The target was a DUF1795 domain-containing protein from Nocardioides.

Target sequence: MPAGWEVHDRPAEGALLVVREPAGADPPAFRANLVVTAVPVGGLSFRDWQAGSDEILARALEDYLLVDLERLSVGGRPGGRRLAHHAGPRGEALTLEQWVTLVDGVGHTLTATVATGRYDELADLLATAAASWRPDPLGGTGAR

Starting minibinder: DDDFDFFFDDDFDDDFVSFLKTLLIQILISVFDVIGDPDDKEEVKKDFEKYKDRFDDILKEYGGDGSADELFDYFLDNYPN

All structures and binding effects here are computed predictions, not measurements.

## Trial 1

With D2->Y/F55->T, predicted binding went down sharply. Binder F55, in helix 2, had rested against target A60, and the small, polar threonine lost that contact. Loop position 2 had no stable contact either way, so I suspected the missing aromatic ring. The starting design remained the incumbent.

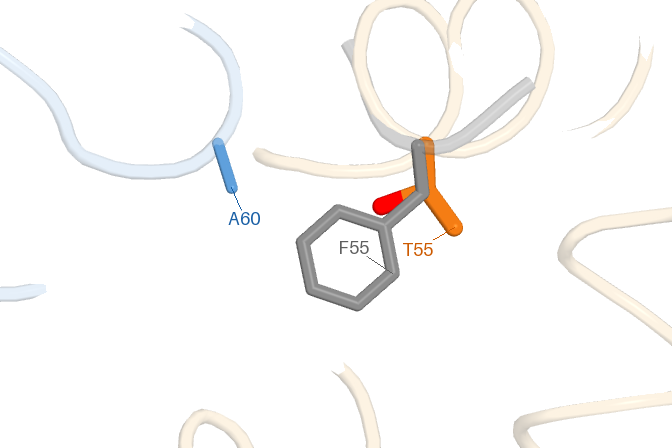
F55->T beside target A60, with the old side chain gray, the new one orange and the target blue. Throughout, dashed lines are the polar contacts of just the one model drawn; the description keeps to bonds found in a majority of the models.

## Trial 2

Checked in silico, D3->E/D5->E/L20->Y looked like a wash and was dropped. The acidic loop residues stayed off the target. In helix 1, L20 had packed against target I56, which tyrosine only grazed. Binder R54 also lost its hydrogen bond to the target A60 backbone, apparently at little cost.

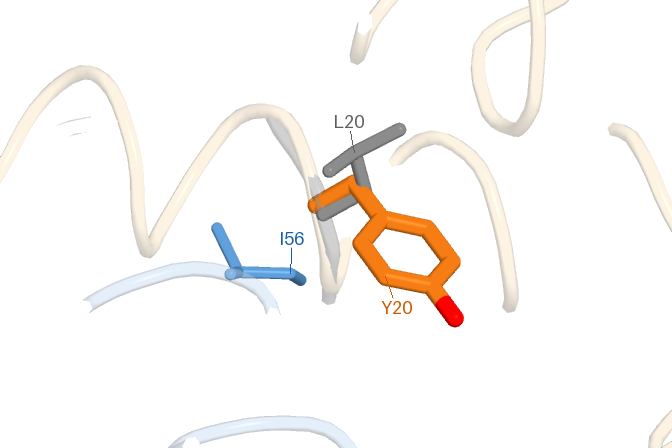
L20->Y beside target I56.

## Trial 3

On a quick computational pass, D3->F/D15->A seemed binding-neutral. Phenylalanine gave the binder's loop a new contact with target G52, while alanine gave up most of D15's packing against target P40 and G42. Gain and loss may have cancelled, and the incumbent stayed.

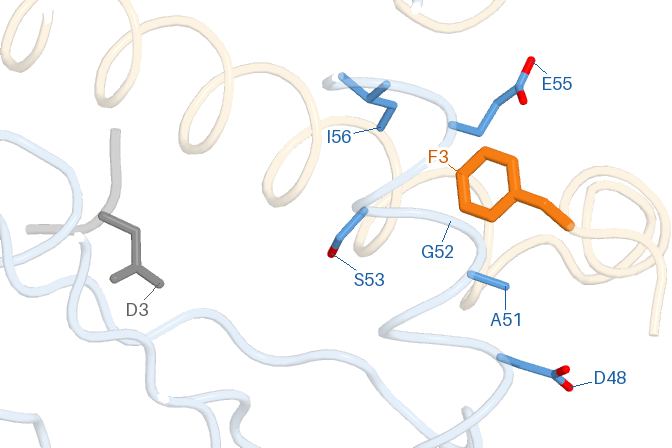
D3->F near target G52, E55 and I56, with the old binder laid onto the new pose.

## Trial 4

My guess from the prediction was that D15->V/R54->K/I58->E greatly weakened binding. No reliable pose emerged, so the new contacts were unknown. Binder R54 had touched target A60 and E62, and I58 had lain against target R59 and A60. Burying a charge at 58 could have been costly, but no edit was isolated.

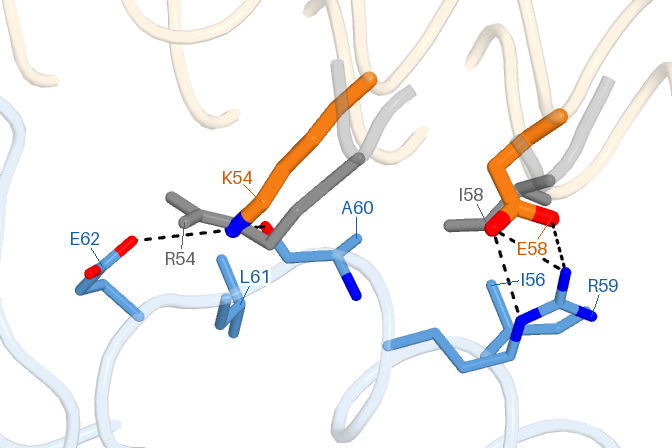
R54->K/I58->E near target R59, A60 and E62.

## Trial 5

The L24->M/K50->W/F55->G variant was predicted to bind far more weakly than the incumbent, again without a trustworthy pose. Binder L24 had only brushed the target, whereas K50 had hydrogen-bonded to the target P89 backbone. Glycine removed F55's ring and tends to destabilize helices, a plausible contributor.

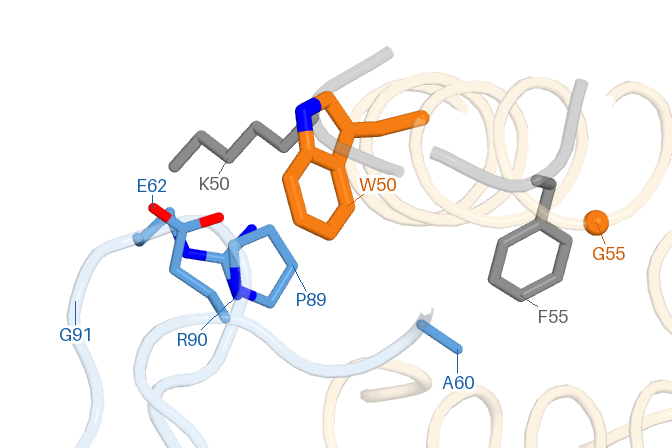
K50->W/F55->G near target A60 and P89.

## Trial 6

With F32->Q/D47->W, predicted binding stayed put. Glutamine traded F32's packing on target P89 for a hydrogen bond to target R20. Tryptophan kept position 47 against P89 but gave up the salt bridge to target R90. Neither original side chain looked essential, though the incumbent was retained.

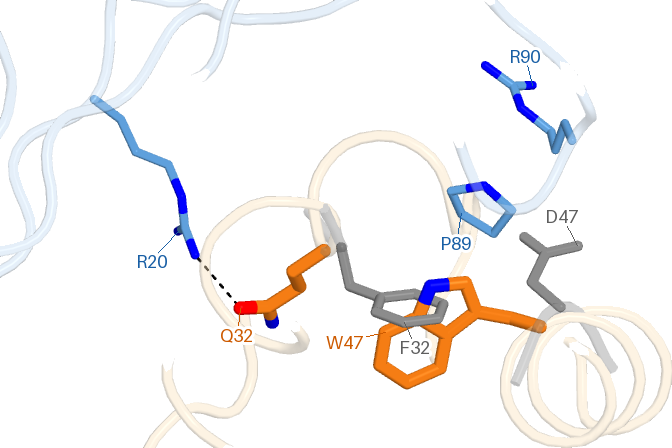
F32->Q/D47->W near target R20, P89 and R90.

## Trial 7

In silico, D15->E/F32->Y/Y74->M looked like an even trade and was set aside. Binder E15 still met target P40 and hydrogen-bonded to the G42 backbone. Y32 lost the contact with target P89, while position 74 in helix 3 remained marginal.

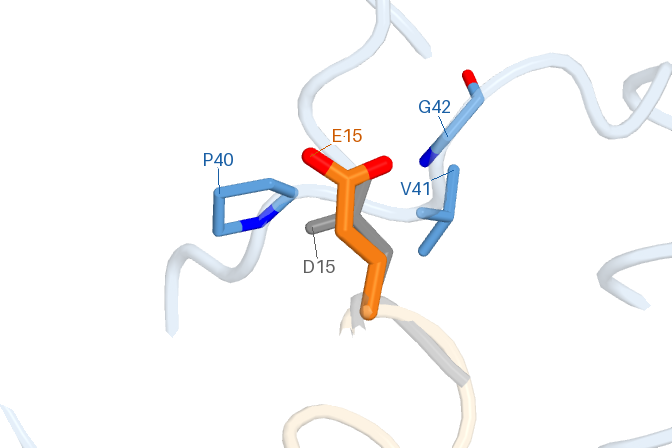
D15->E beside target P40 and G42.

## Trial 8

A quick pass on D2->N/F32->D/E61->W predicted no real change, so the incumbent stood. Neither N2 nor D32 held a target contact. Binder E61 had formed a salt bridge with target R59 while sitting near the like-charged E55. Tryptophan packed against R59 instead, perhaps offsetting the lost attraction by removing the repulsion.

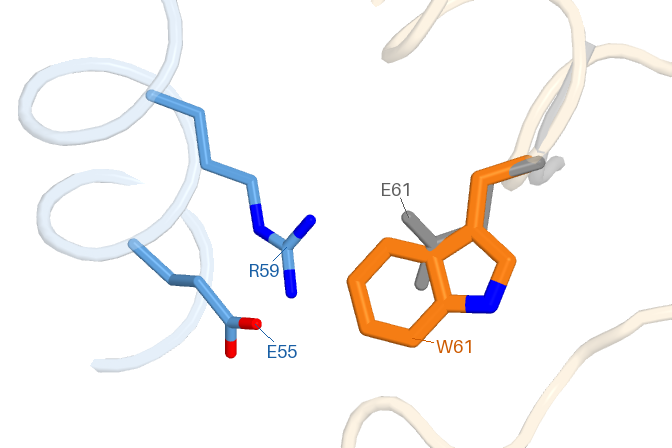
E61->W beside target E55 and R59.

## Trial 9

My reading of the model was that L24->Y/I27->T/R54->K weakened binding severely. Binder I27 had nestled against target L57 and L61, a greasy patch that threonine hardly reached. K54 still touched target A60 but lost the backbone hydrogen bond and the E62 contact. Y24 lost leucine's faint contacts. Reduced hydrophobic burial was a likely factor.

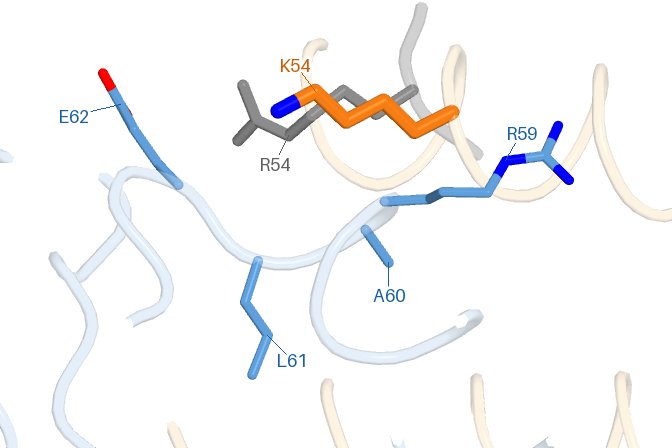
R54->K beside target A60 and E62.

## Trial 10

The D3->E/L23->V/F55->W variant was no different from the incumbent in predicted binding and was not kept. E3 stayed off the target, and V23 packed against target I56 and L57, so the helix 1 contact remained hydrophobic. W55 retained packing on target A60 and hydrogen-bonded to its backbone. Set beside threonine and glycine, this suggested that position 55 needed aromatic bulk.

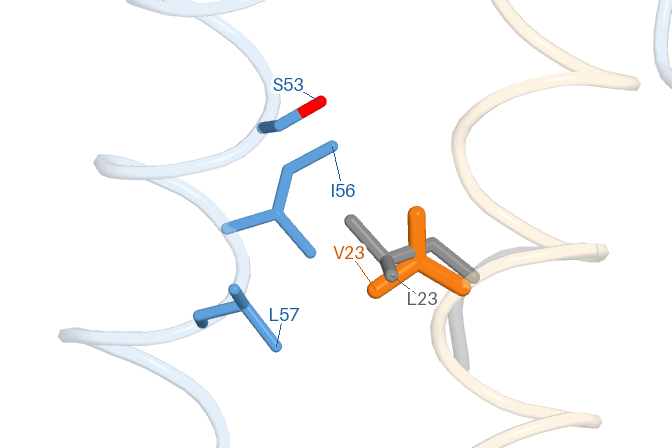
L23->V beside target I56 and L57.

## Trial 11

With S30->T/D57->T/E61->H, predicted binding went down. Binder T30 kept its backbone hydrogen bond to target N33 and added packing on V35. T57 and H61 both lost touch with target R59. Removing two acids near that arginine may have hurt, although losing E61's charge had been tolerated with tryptophan.

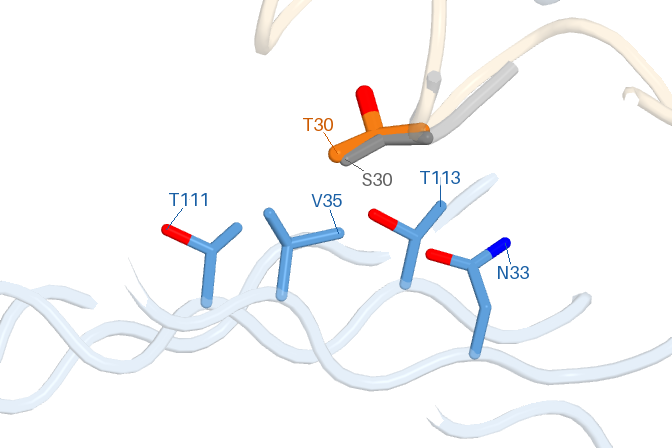
S30->T beside target N33 and V35.

## Trial 12

Checked computationally, F19->V/E61->Y/N81->Y looked like a wash and was dropped. Binder F19 had spanned target V39, W49, S53 and I56. Valine kept the first two and picked up V41, so a smaller hydrophobe seemed acceptable. Y61 only skimmed target R59, and Y81 swapped a backbone hydrogen bond with target R10 for packing on H8.

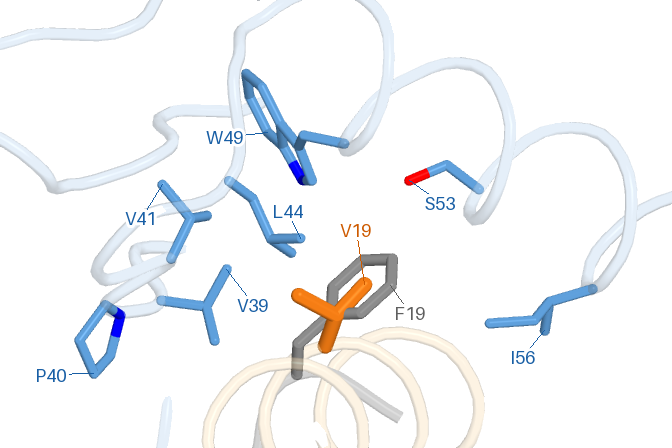
F19->V near target V39, V41, W49 and I56.

## Trial 13

On a quick predictive pass, F4->L/D11->L/I25->L seemed to help binding, and it became the incumbent. Binder I25 in helix 1 had made no lasting contact, whereas leucine reached target G14. Glycine leaves the backbone exposed for close packing, which may have suited leucine's shape. Loop positions 4 and 11 stayed off the target, but indirect contributions could not be excluded.

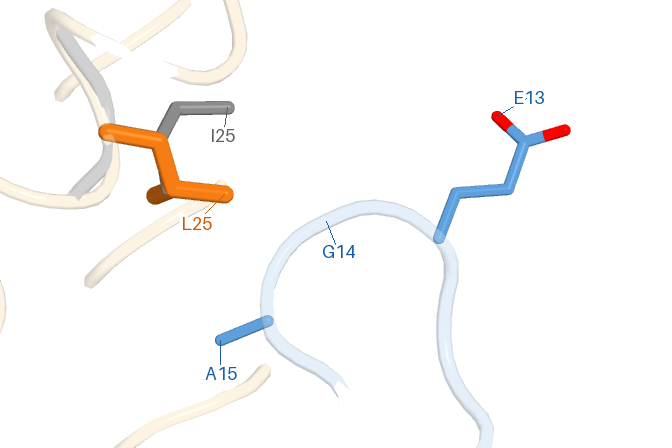
I25->L beside target G14.

## Trial 14

My guess from the modelling was that L24->T/I58->M/N78->G substantially weakened binding. Binder M58 kept target R59 but lost A60, while T24 and G78 lost faint contacts with the target. Both are also poorer helix formers. Every trial altering L24 had fared badly despite its minimal target contact, hinting at a role in the binder's own packing.

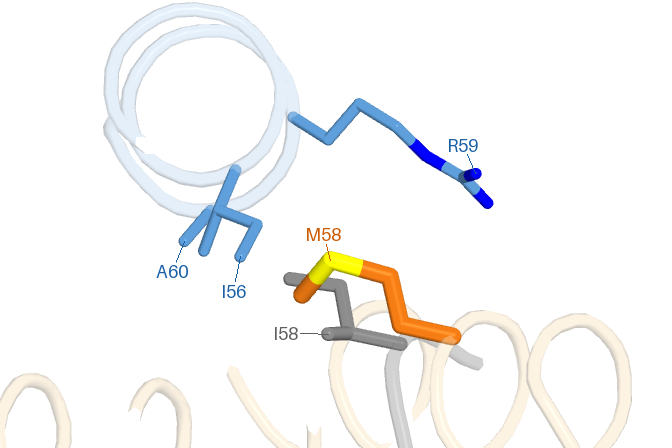
I58->M beside target R59 and A60.

## Trial 15

The I29->L/I58->M variant was a weaker predicted binder than the incumbent. Binder L29 kept isoleucine's contacts with target V18, V35 and R20, and M58 touched target I56 as well as R59 and A60. These contacts did not explain the decline. Elsewhere, binder D15 left target P40 and G42, and Y62 lost its hydrogen bond to target E55, possibly reflecting a shifted pose.

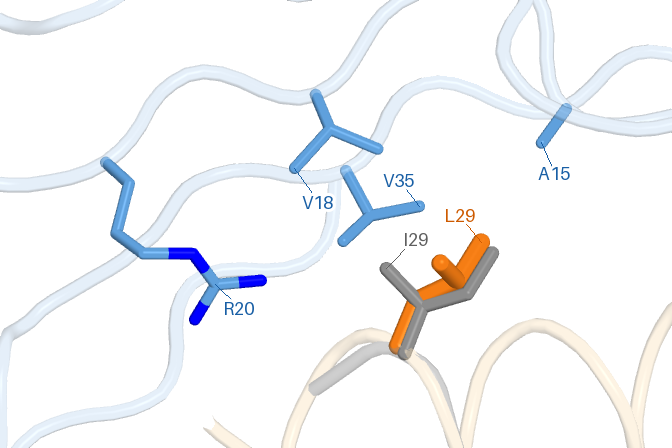
I29->L near target V18, R20 and V35.

## Trial 16

With D33->K/V34->G, predicted binding went up, and both edits were kept. At the end of helix 1, D33 had formed a salt bridge with target R31. K33 instead packed against target R20 and made a backbone hydrogen bond to it, despite the like charges.

V34 had lacked a stable contact, but G34 bonded backbone to backbone with target R31, and binder I35 now packed against target F30 and P89. Glycine's flexibility may have allowed this arrangement, though neither edit was tested alone.

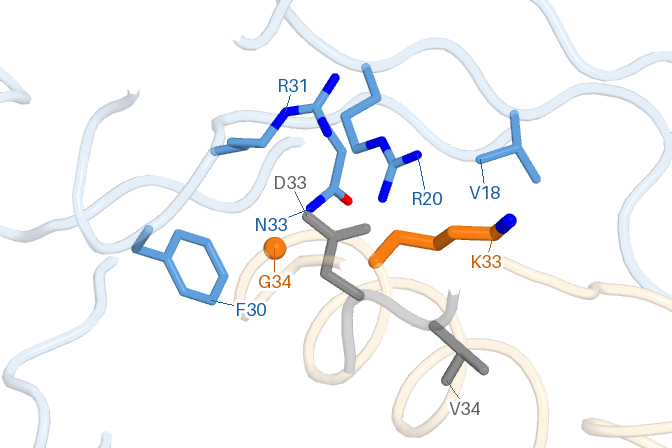
D33->K/V34->G near target R20, F30 and R31.

## The final design

The best design overall carried F4->L/D11->L/I25->L/D33->K/V34->G. It was predicted to bind better than the start, with a confidently modelled interface.

Final sequence: DDDLDFFFDDLFDDDFVSFLKTLLLQILISVFKGIGDPDDKEEVKKDFEKYKDRFDDILKEYGGDGSADELFDYFLDNYPN

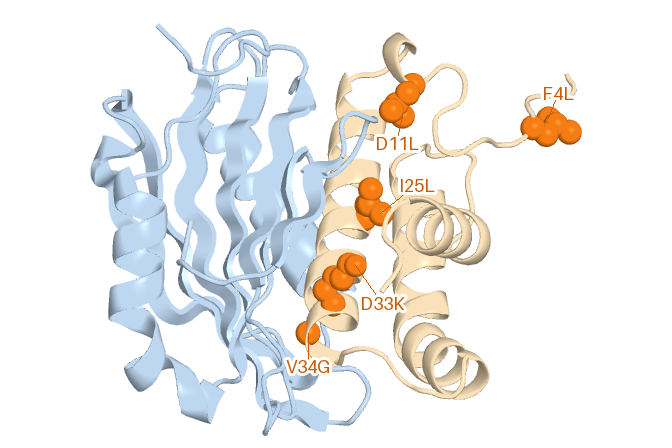
The final complex, with the target pale blue, the binder pale orange and the changed side chains as orange spheres.

The predictions favored a largely hydrophobic helix 1, with binder F19, L23 and I27 covering target V39, W49, I56, L57 and L61, and Q26 and I29 lying on the strands around target V35. Valine was tolerated at 19 and 23. The improved designs added leucine at 25 against target G14, then lysine and glycine at 33 and 34 for backbone bonds to target R20 and R31.

On helix 2, they favored arginine at 54, a large aromatic at 55 and isoleucine at 58, all around target A60, while binder K50 and Y51 met target P89. Binder positions 32 and 47 looked forgiving, and 61 accepted glutamate or a large aromatic.

The edits to avoid, with the caveat that all came in combinations, were shrinking F55, making I27 polar, and replacing L24, R54 or I58.